The target is a DUF3717 domain-containing protein from Burkholderia, possibly a single domain of it.

Target sequence: MEASVVSIEQVEAAINAWRARRPSTDGDAKLCREARLLAEPYAWMIMNRQAQIALAALTDEQRTALDGRSV

Starting nanobody, numbered sequentially like the target: EVQLVESGGGLVQPGGSLRLSCAASGVTVDGAVMGWFRQAPGKGREFVATHLSSRYTYRTNYADSVKGRFTISRDNAGNSVYLQMNSLRAEDTAVYYCLFAVASTSPSRILDGYWGQGTQVTVSS

Structure prediction before any mutation:
């Protein structure tokens, strides 16, 4: 099977796409749910200096958010 | 206000064990990535272990130098993360820091990261 991995740049881009699509409200700086779900693998990749993460390591909700679909 | 407080450090002989604790307040450990780093005298801060949130899946990673000897874990009820250190060696002597990373509350950042003040571990005869 061809490797099913995503890069840290792809995860970051997906987070930023959600930030643009559902920006924070005035006085509430929280990321939307989809961006928050992706922040978890993003933080892990940063802490572990990993440029890629397997799609199988993500939850179904995280993969949905990565694809740009609402959770 | 987010605070991380490490404890459990001390002086121990080679081959001994210590358990470090990192108690978080102002934020839950649920949904967070937690890690342990260390800094030996005259050296840079070095990765030790990470624990991904237990909400969905457990995922841990260890530096090669500590694999099989150190175990990271978390306690949801106590809002804490732990590092069990066994078979300690002189080269494990360092200040140990916990790191806590969560989705940011700022529109200009993706993540917020917090460090504790550190706890000294000394392994000496």

Every structure and every judgment of binding here comes from prediction, and none from measurement.

Problem: Say whether two substitutions in the binder, L to I at position 52 and I to S at position 110, raise predicted binding.

Solution: They don't; they lower it sharply, and the mutant has no reliable pose. In the starting design, L52 of CDR2 packs against target E40 and W44, while I110 of CDR3 rests on target E12, I15 and Y42. Isoleucine branches closer to the backbone than leucine, and serine gives up most of a nonpolar side chain. Either could be responsible, so the start remains the working design.

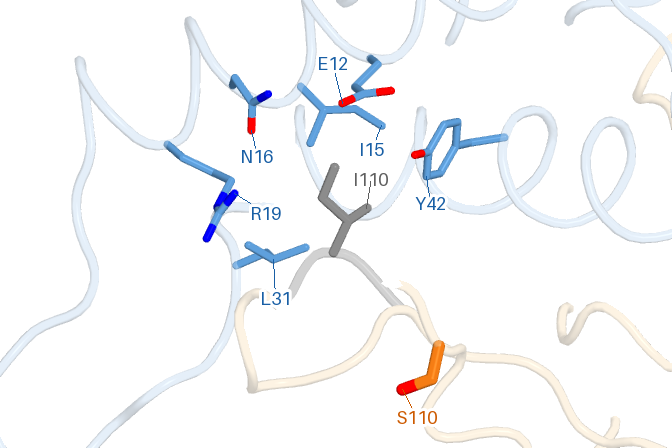
I to S at position 110, laid onto the earlier pose near target E12, I15 and Y42, with the old side chain gray, the new one orange and target residues blue. In every panel, a dashed line is a polar contact in that particular model; the text goes by what most predictions agree on, which may be fewer bonds.

Problem: How does R to G at position 109 alter the way the binder recognises the target?

Solution: Predicted recognition improves. This CDR3 arginine only grazes target R19, and glycine grazes R19 and L31. Elsewhere, binder T50 gains packing on target W44 and binder S54 a hydrogen bond to target E40, while binder V33 loses its packing on E40. Removing a positive charge beside R19 may help, as may a more flexible backbone. G109 enters the working design.

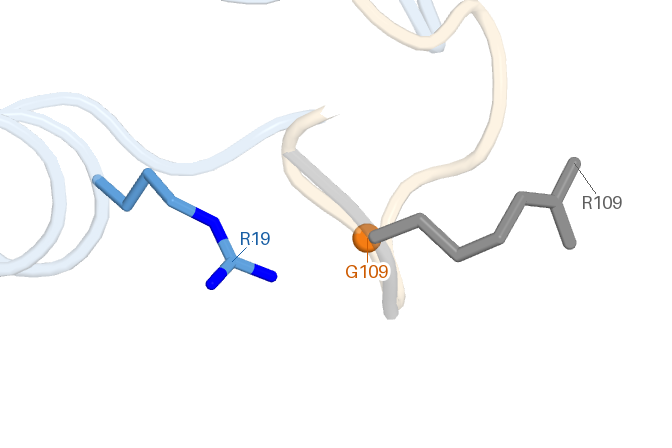
R to G at position 109, with target R19.

Problem: Is the mutant with T to Y at position 105 a weaker or stronger partner for the target?

Solution: Weaker, the prediction suggests. T105 in CDR3 brushes target A29, and tyrosine brushes both A29 and K30. The ring finds no firm packing on this target loop, but such light contacts do not explain the decline. T105 stays.

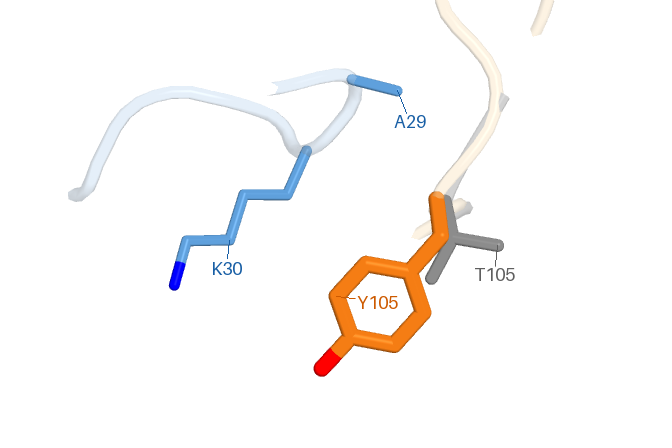
T to Y at position 105, with target A29 and K30.

Problem: If the mutant with R to I at position 59 and S to R at position 104 were made, would it lose grip on the target?

Solution: Yes, its grip is expected to loosen greatly, and no convincing pose emerges. R59 in CDR2 lies against target W44 and hydrogen-bonds to the backbone of target A57, a bond that an isoleucine side chain cannot make. S104 in CDR3 only skims target L31, and arginine adds bulk and charge there. The two effects cannot be separated, and neither substitution is kept.

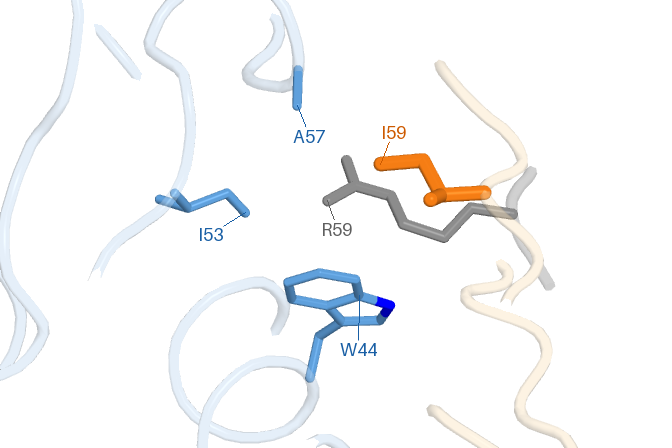
R to I at position 59, with target W44, I53 and A57.

Problem: Does the mutant with G to Y at position 113 retain less affinity for the target than the working design?

Solution: No, it is predicted to hold more. G113 in CDR3 has no lasting contact, whereas tyrosine just reaches target I46. Meanwhile binder F37 loses its packing on target M47, and binder L111 its packing on target A39. The ring may cover a little nonpolar surface or steady the loop, though the contacts alone hardly account for the gain. Y113 is carried forward.

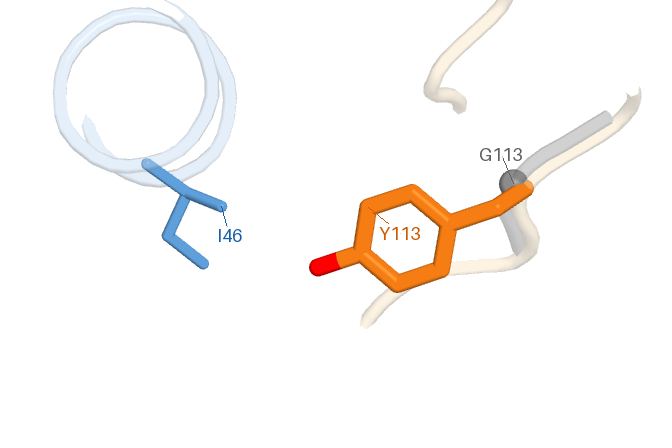
G to Y at position 113, with target I46.

Problem: Can you tell me whether P to W at position 107 improves or worsens binding to the target?

Solution: Neither; it looks neutral in the model. P107 in CDR3 hydrogen-bonds to target R19 through its backbone, so the bond can survive a change of side chain. Tryptophan keeps it and adds packing on target S24 and A29. Extra contact with this loop evidently brings no net benefit, and P107 stays.

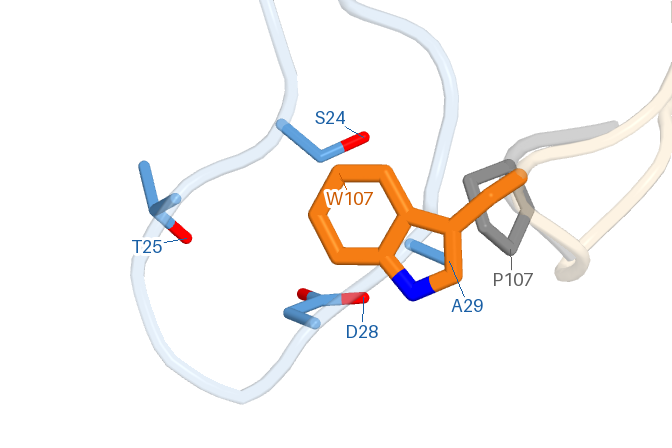
P to W at position 107, with target S24, T25, D28 and A29.

Problem: Say whether V to L at position 33 raises predicted binding.

Solution: It doesn't; it lowers it. Both side chains pack from CDR1 against target A43, W44 and M47. With leucine, binder F37 regains target M47 and the backbone of binder S106 bonds to target R19. However, binder T50 loses its packing on target M47 and N48, and binder I110 its packing on R19. The longer side chain probably disturbs a close fit against the helix, so V33 remains.

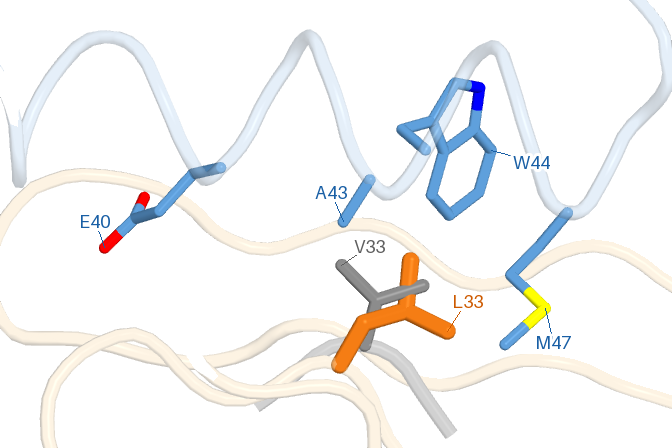
V to L at position 33, with target A43, W44 and M47.

Problem: How do G to F at position 31 and A to V at position 101 alter the way the binder recognises the target?

Solution: Recognition is predicted to improve. G31 in CDR1 scarcely meets target E40, but phenylalanine lies across A39, E40 and A43, where the small alanines leave room for a ring. In CDR3, V101 packs on target M47 just as alanine does. Binder D30 also gains a salt bridge with target R36, and binder F37 returns to M47. The credit belongs to the pair, and both join the working design.

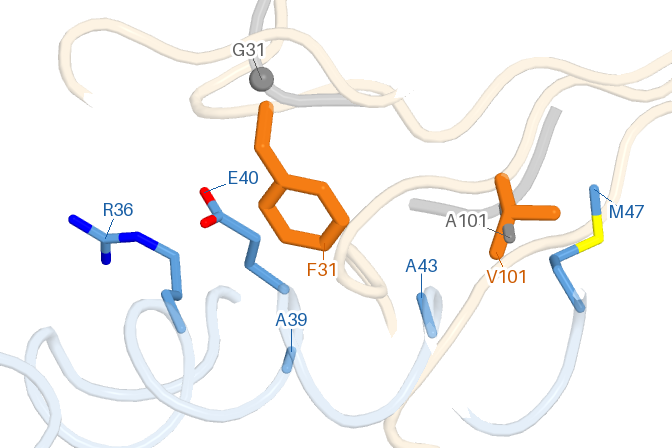
G to F at position 31 and A to V at position 101, with target R36, A39, E40, A43 and M47.

Problem: Is the mutant with V to Y at position 33 a weaker or stronger partner for the target?

Solution: Weaker, by prediction. Tyrosine meets the same target residues as valine: A43, W44 and M47. The backbones of binder S106 and G109 gain hydrogen bonds to target R19, and binder I110 gains packing on target E12. Yet binder T50 loses its packing on M47 and N48, along with its hydrogen bond to N48. Both larger residues tried here disrupt T50's contacts, which suggests that space is limited. V33 is retained.

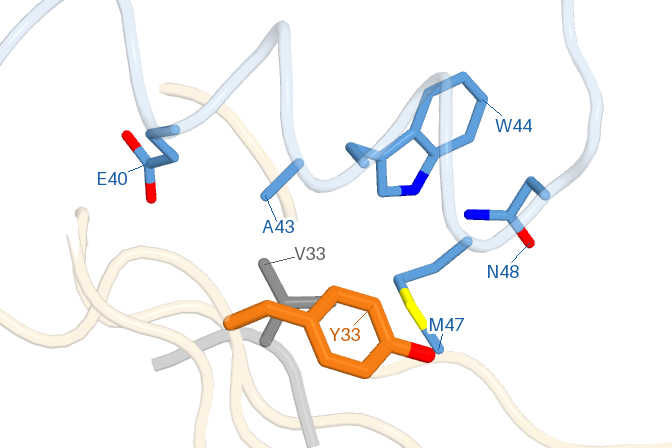
V to Y at position 33, with target A43, W44, M47 and N48.

Problem: If the mutant with Y to N at position 113 were made, would it lose grip on the target?

Solution: Yes, its modelled grip loosens. Tyrosine's light touch on target I46 disappears, and asparagine makes no stable contact in its place. Glycine and asparagine both fare worse than tyrosine, so reach or nonpolar area seems to matter here. Y113 stays.

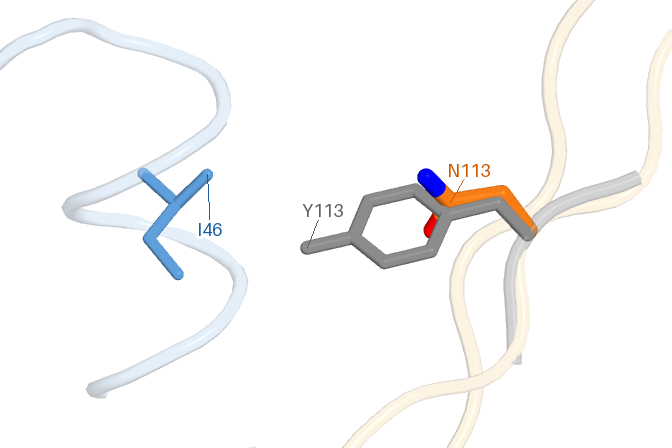
Y to N at position 113, with target I46.

Problem: Does the mutant with F to G at position 31 and Y to G at position 113 retain less affinity than the working design?

Solution: Yes, it is predicted to retain less. Position 31 goes from packing on target A39, E40 and A43 to merely grazing E40, and position 113 no longer reaches target I46. The salt bridge from binder D30 to target R36 also goes, hinting that F31 supports it. New packing of binder V101 on A43 and L111 on A39 does not compensate. Both rings stay, though this mutant cannot divide the credit between them.

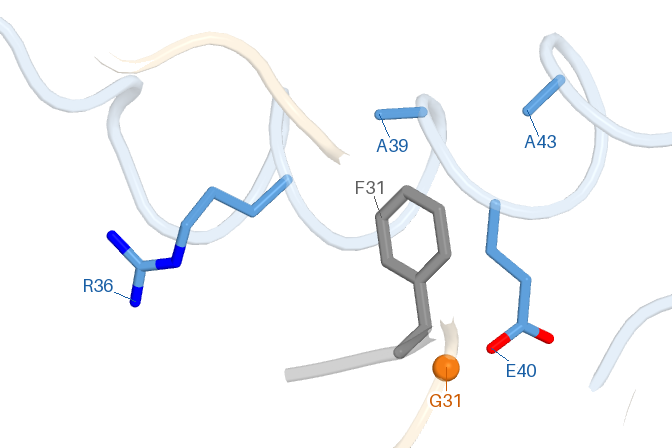
F to G at position 31, with target R36, A39, E40 and A43.

Problem: Can you tell me whether L to H at position 52 and L to Y at position 111 improve or worsen binding to the target?

Solution: They worsen predicted binding severely, leaving no trustworthy pose. In the working design, L52 packs on target E40 and W44, and L111 in CDR3 on target Y42 and A43. Histidine is more polar than leucine and tyrosine is bulkier, so either might spoil the fit to this helix. Both leucines are kept.

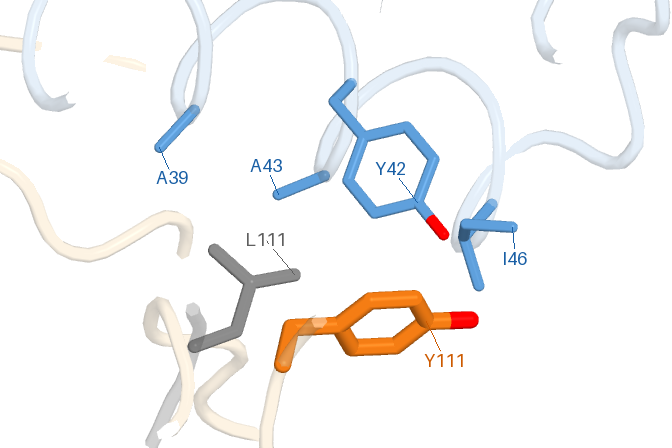
L to Y at position 111, with target A39, Y42, A43 and I46.

Problem: Say whether Y to T at position 58 and S to D at position 108 raise predicted binding.

Solution: They don't; it is flat. Position 58 in CDR2 makes no persistent contact with either side chain, and position 108 in CDR3 only brushes target R19 before and after. Binder T50 loses packing on target W44 and N48, and binder T57 loses a hydrogen bond to target E40, without an evident net cost. The working design is unchanged.

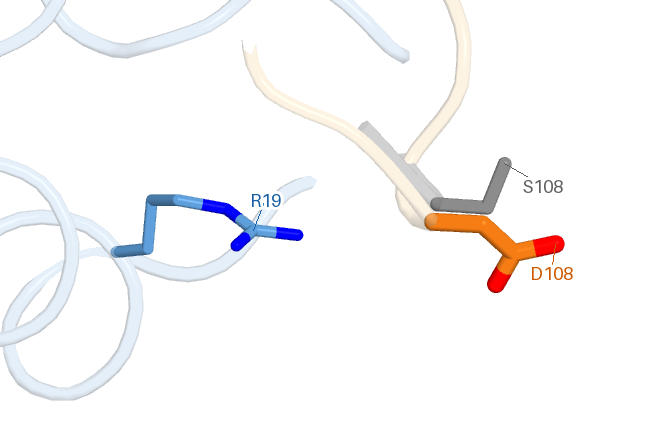
S to D at position 108, with target R19.

Problem: How does S to D at position 108, on its own, alter the way the binder recognises the target?

Solution: Predicted recognition is unchanged. An acid near target R19 could in principle form a salt bridge, but aspartate only skims it, as serine does, and binder T50 loses packing on target N48. Placing opposite charges near each other does not guarantee that they pair. S108 remains.

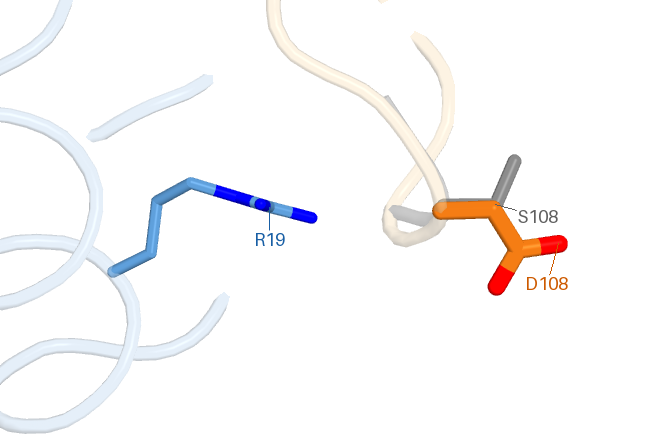
S to D at position 108 alone, with target R19.

Problem: Is the mutant with T to R at position 105 a weaker or stronger partner for the target?

Solution: Apparently neither, as modelled. Threonine and arginine both touch target A29 only lightly. A flexible, charged side chain may simply turn toward solvent, which the rigid tyrosine tried earlier might do less comfortably. The working design keeps T105.

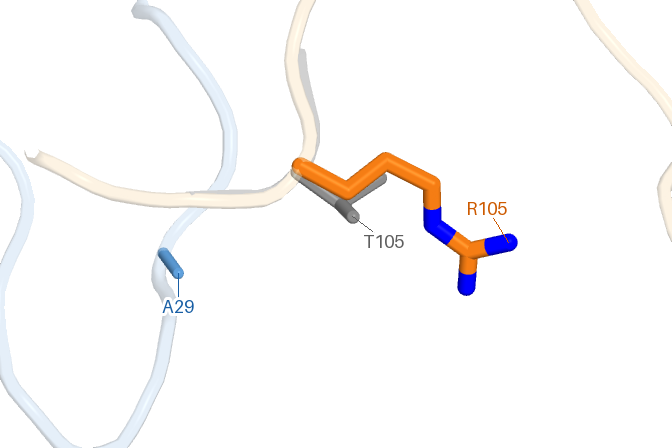
T to R at position 105, with target A29.

Problem: If the mutant with G to S at position 109 and L to V at position 111 were made, would it lose grip on the target?

Solution: Yes, its grip is predicted to loosen. Position 109 trades faint contact with target R19 and L31 for a backbone hydrogen bond to R19. Valine at 111 keeps target Y42 but loses A43. Binder V101 and Y113 gain packing on target A43 and I46 respectively, while binder T50 loses packing on target W44 and framework residue N61 on target N48. The shorter valine is a plausible cause, but it is not tested alone. Neither substitution is kept.

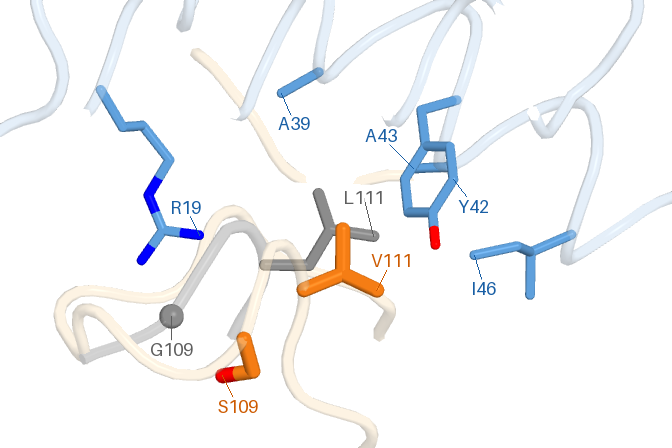
L to V at position 111 and G to S at position 109, with target R19, Y42 and A43.

Problem: Does the mutant with S to D at position 104 retain less affinity than the working design?

Solution: Yes, its computed affinity is lower. Serine lightly touches target K30 and L31, and aspartate adds only a faint touch on A29, with no salt bridge to K30. An unpaired charge beside nonpolar L31 may be unfavorable, though the contacts do not settle it. S104 stays.

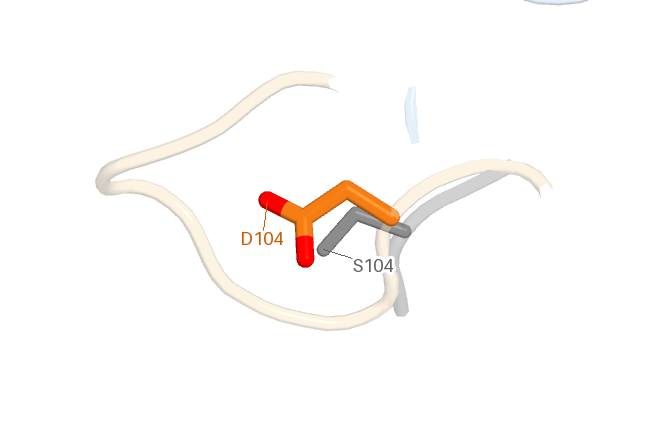
S to D at position 104, with no target residue close enough to be drawn.

Problem: Can you tell me whether L to Y at position 111 alone improves or worsens binding to the target?

Solution: It greatly worsens predicted binding, and again no dependable pose is found. Leucine's seat against target Y42 and A43 seems unable to accommodate a tyrosine ring. This substitution is enough to account for the earlier failure alongside H52, so histidine's own effect remains unknown. L111 is retained.

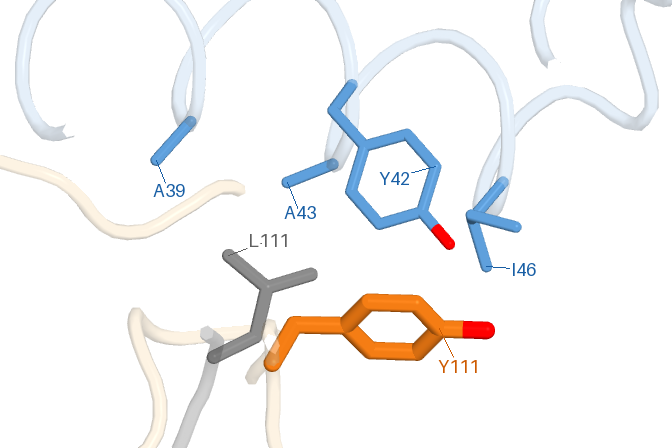
L to Y at position 111 alone, with target Y42, A43 and I46.

Problem: Say whether S to A at position 104 and T to R at position 105 raise predicted binding.

Solution: They do. Alanine brushes target K30 and L31 as serine does, and position 105 now grazes target K30 as well as A29. Since R105 alone is neutral, the gain points to A104 or to the combination. A small nonpolar side chain may suit the neighborhood of L31, but the contacts change too little to show why. Both substitutions are adopted.

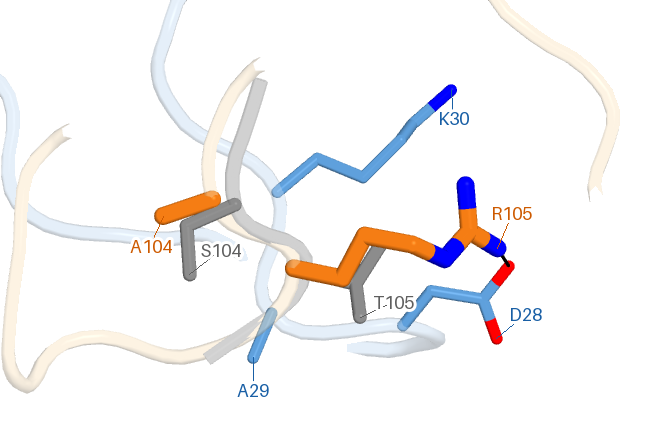
S to A at position 104 and T to R at position 105, with target D28, A29 and K30.

The best design overall carries F31, V101, A104, R105, G109 and Y113. It has a confidently modelled interface and is predicted to bind far better than the start.

Final sequence: EVQLVESGGGLVQPGGSLRLSCAASGVTVDFAVMGWFRQAPGKGREFVATHLSSRYTYRTNYADSVKGRFTISRDNAGNSVYLQMNSLRAEDTAVYYCLFVVAARSPSGILDYYWGQGTQVTVSS

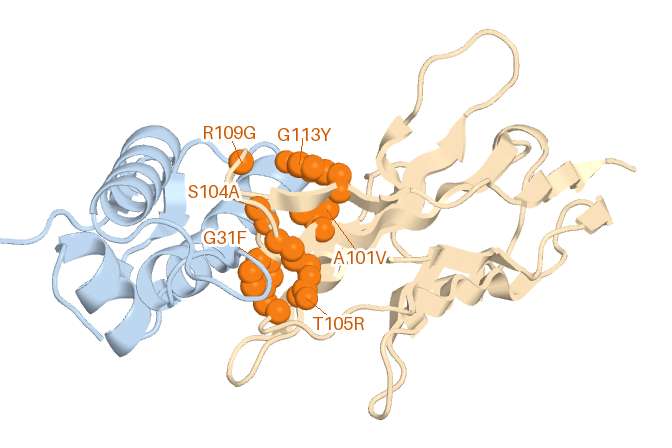
The whole final complex, with the target pale blue, the binder pale orange and the side chains that differ from the start as orange spheres.

What does this target want from a binder? The predictions favor well-fitted nonpolar side chains along the target helix that carries A39 to M47. Binder V33 meets A43, W44 and M47, and L52 meets E40 and W44. Binder F37, T50, L99 and V101 gather around M47, while L111 sits on Y42 and A43, and I110 on I15, R19 and Y42. Aromatic rings appear welcome at binder positions 31 and 113.

Polar contacts surround this packing: binder D30 with target R36, S54 and T57 with target E40, T50 and N61 with target N48, R59 with the backbone of target A57, and the backbone of P107 with target R19. In CDR3, the predictions favor glycine over arginine at 109, and alanine at 104 when paired with R105.

They disfavor larger residues at 33, tyrosine at 111 or 105, aspartate at 104 and asparagine at 113. Replacing L52, R59 or I110 looks risky, although each is changed only alongside another substitution. Tryptophan at 107 and aspartate at 108 bring no predicted gain, so an added contact or a nearby opposite charge is not enough by itself.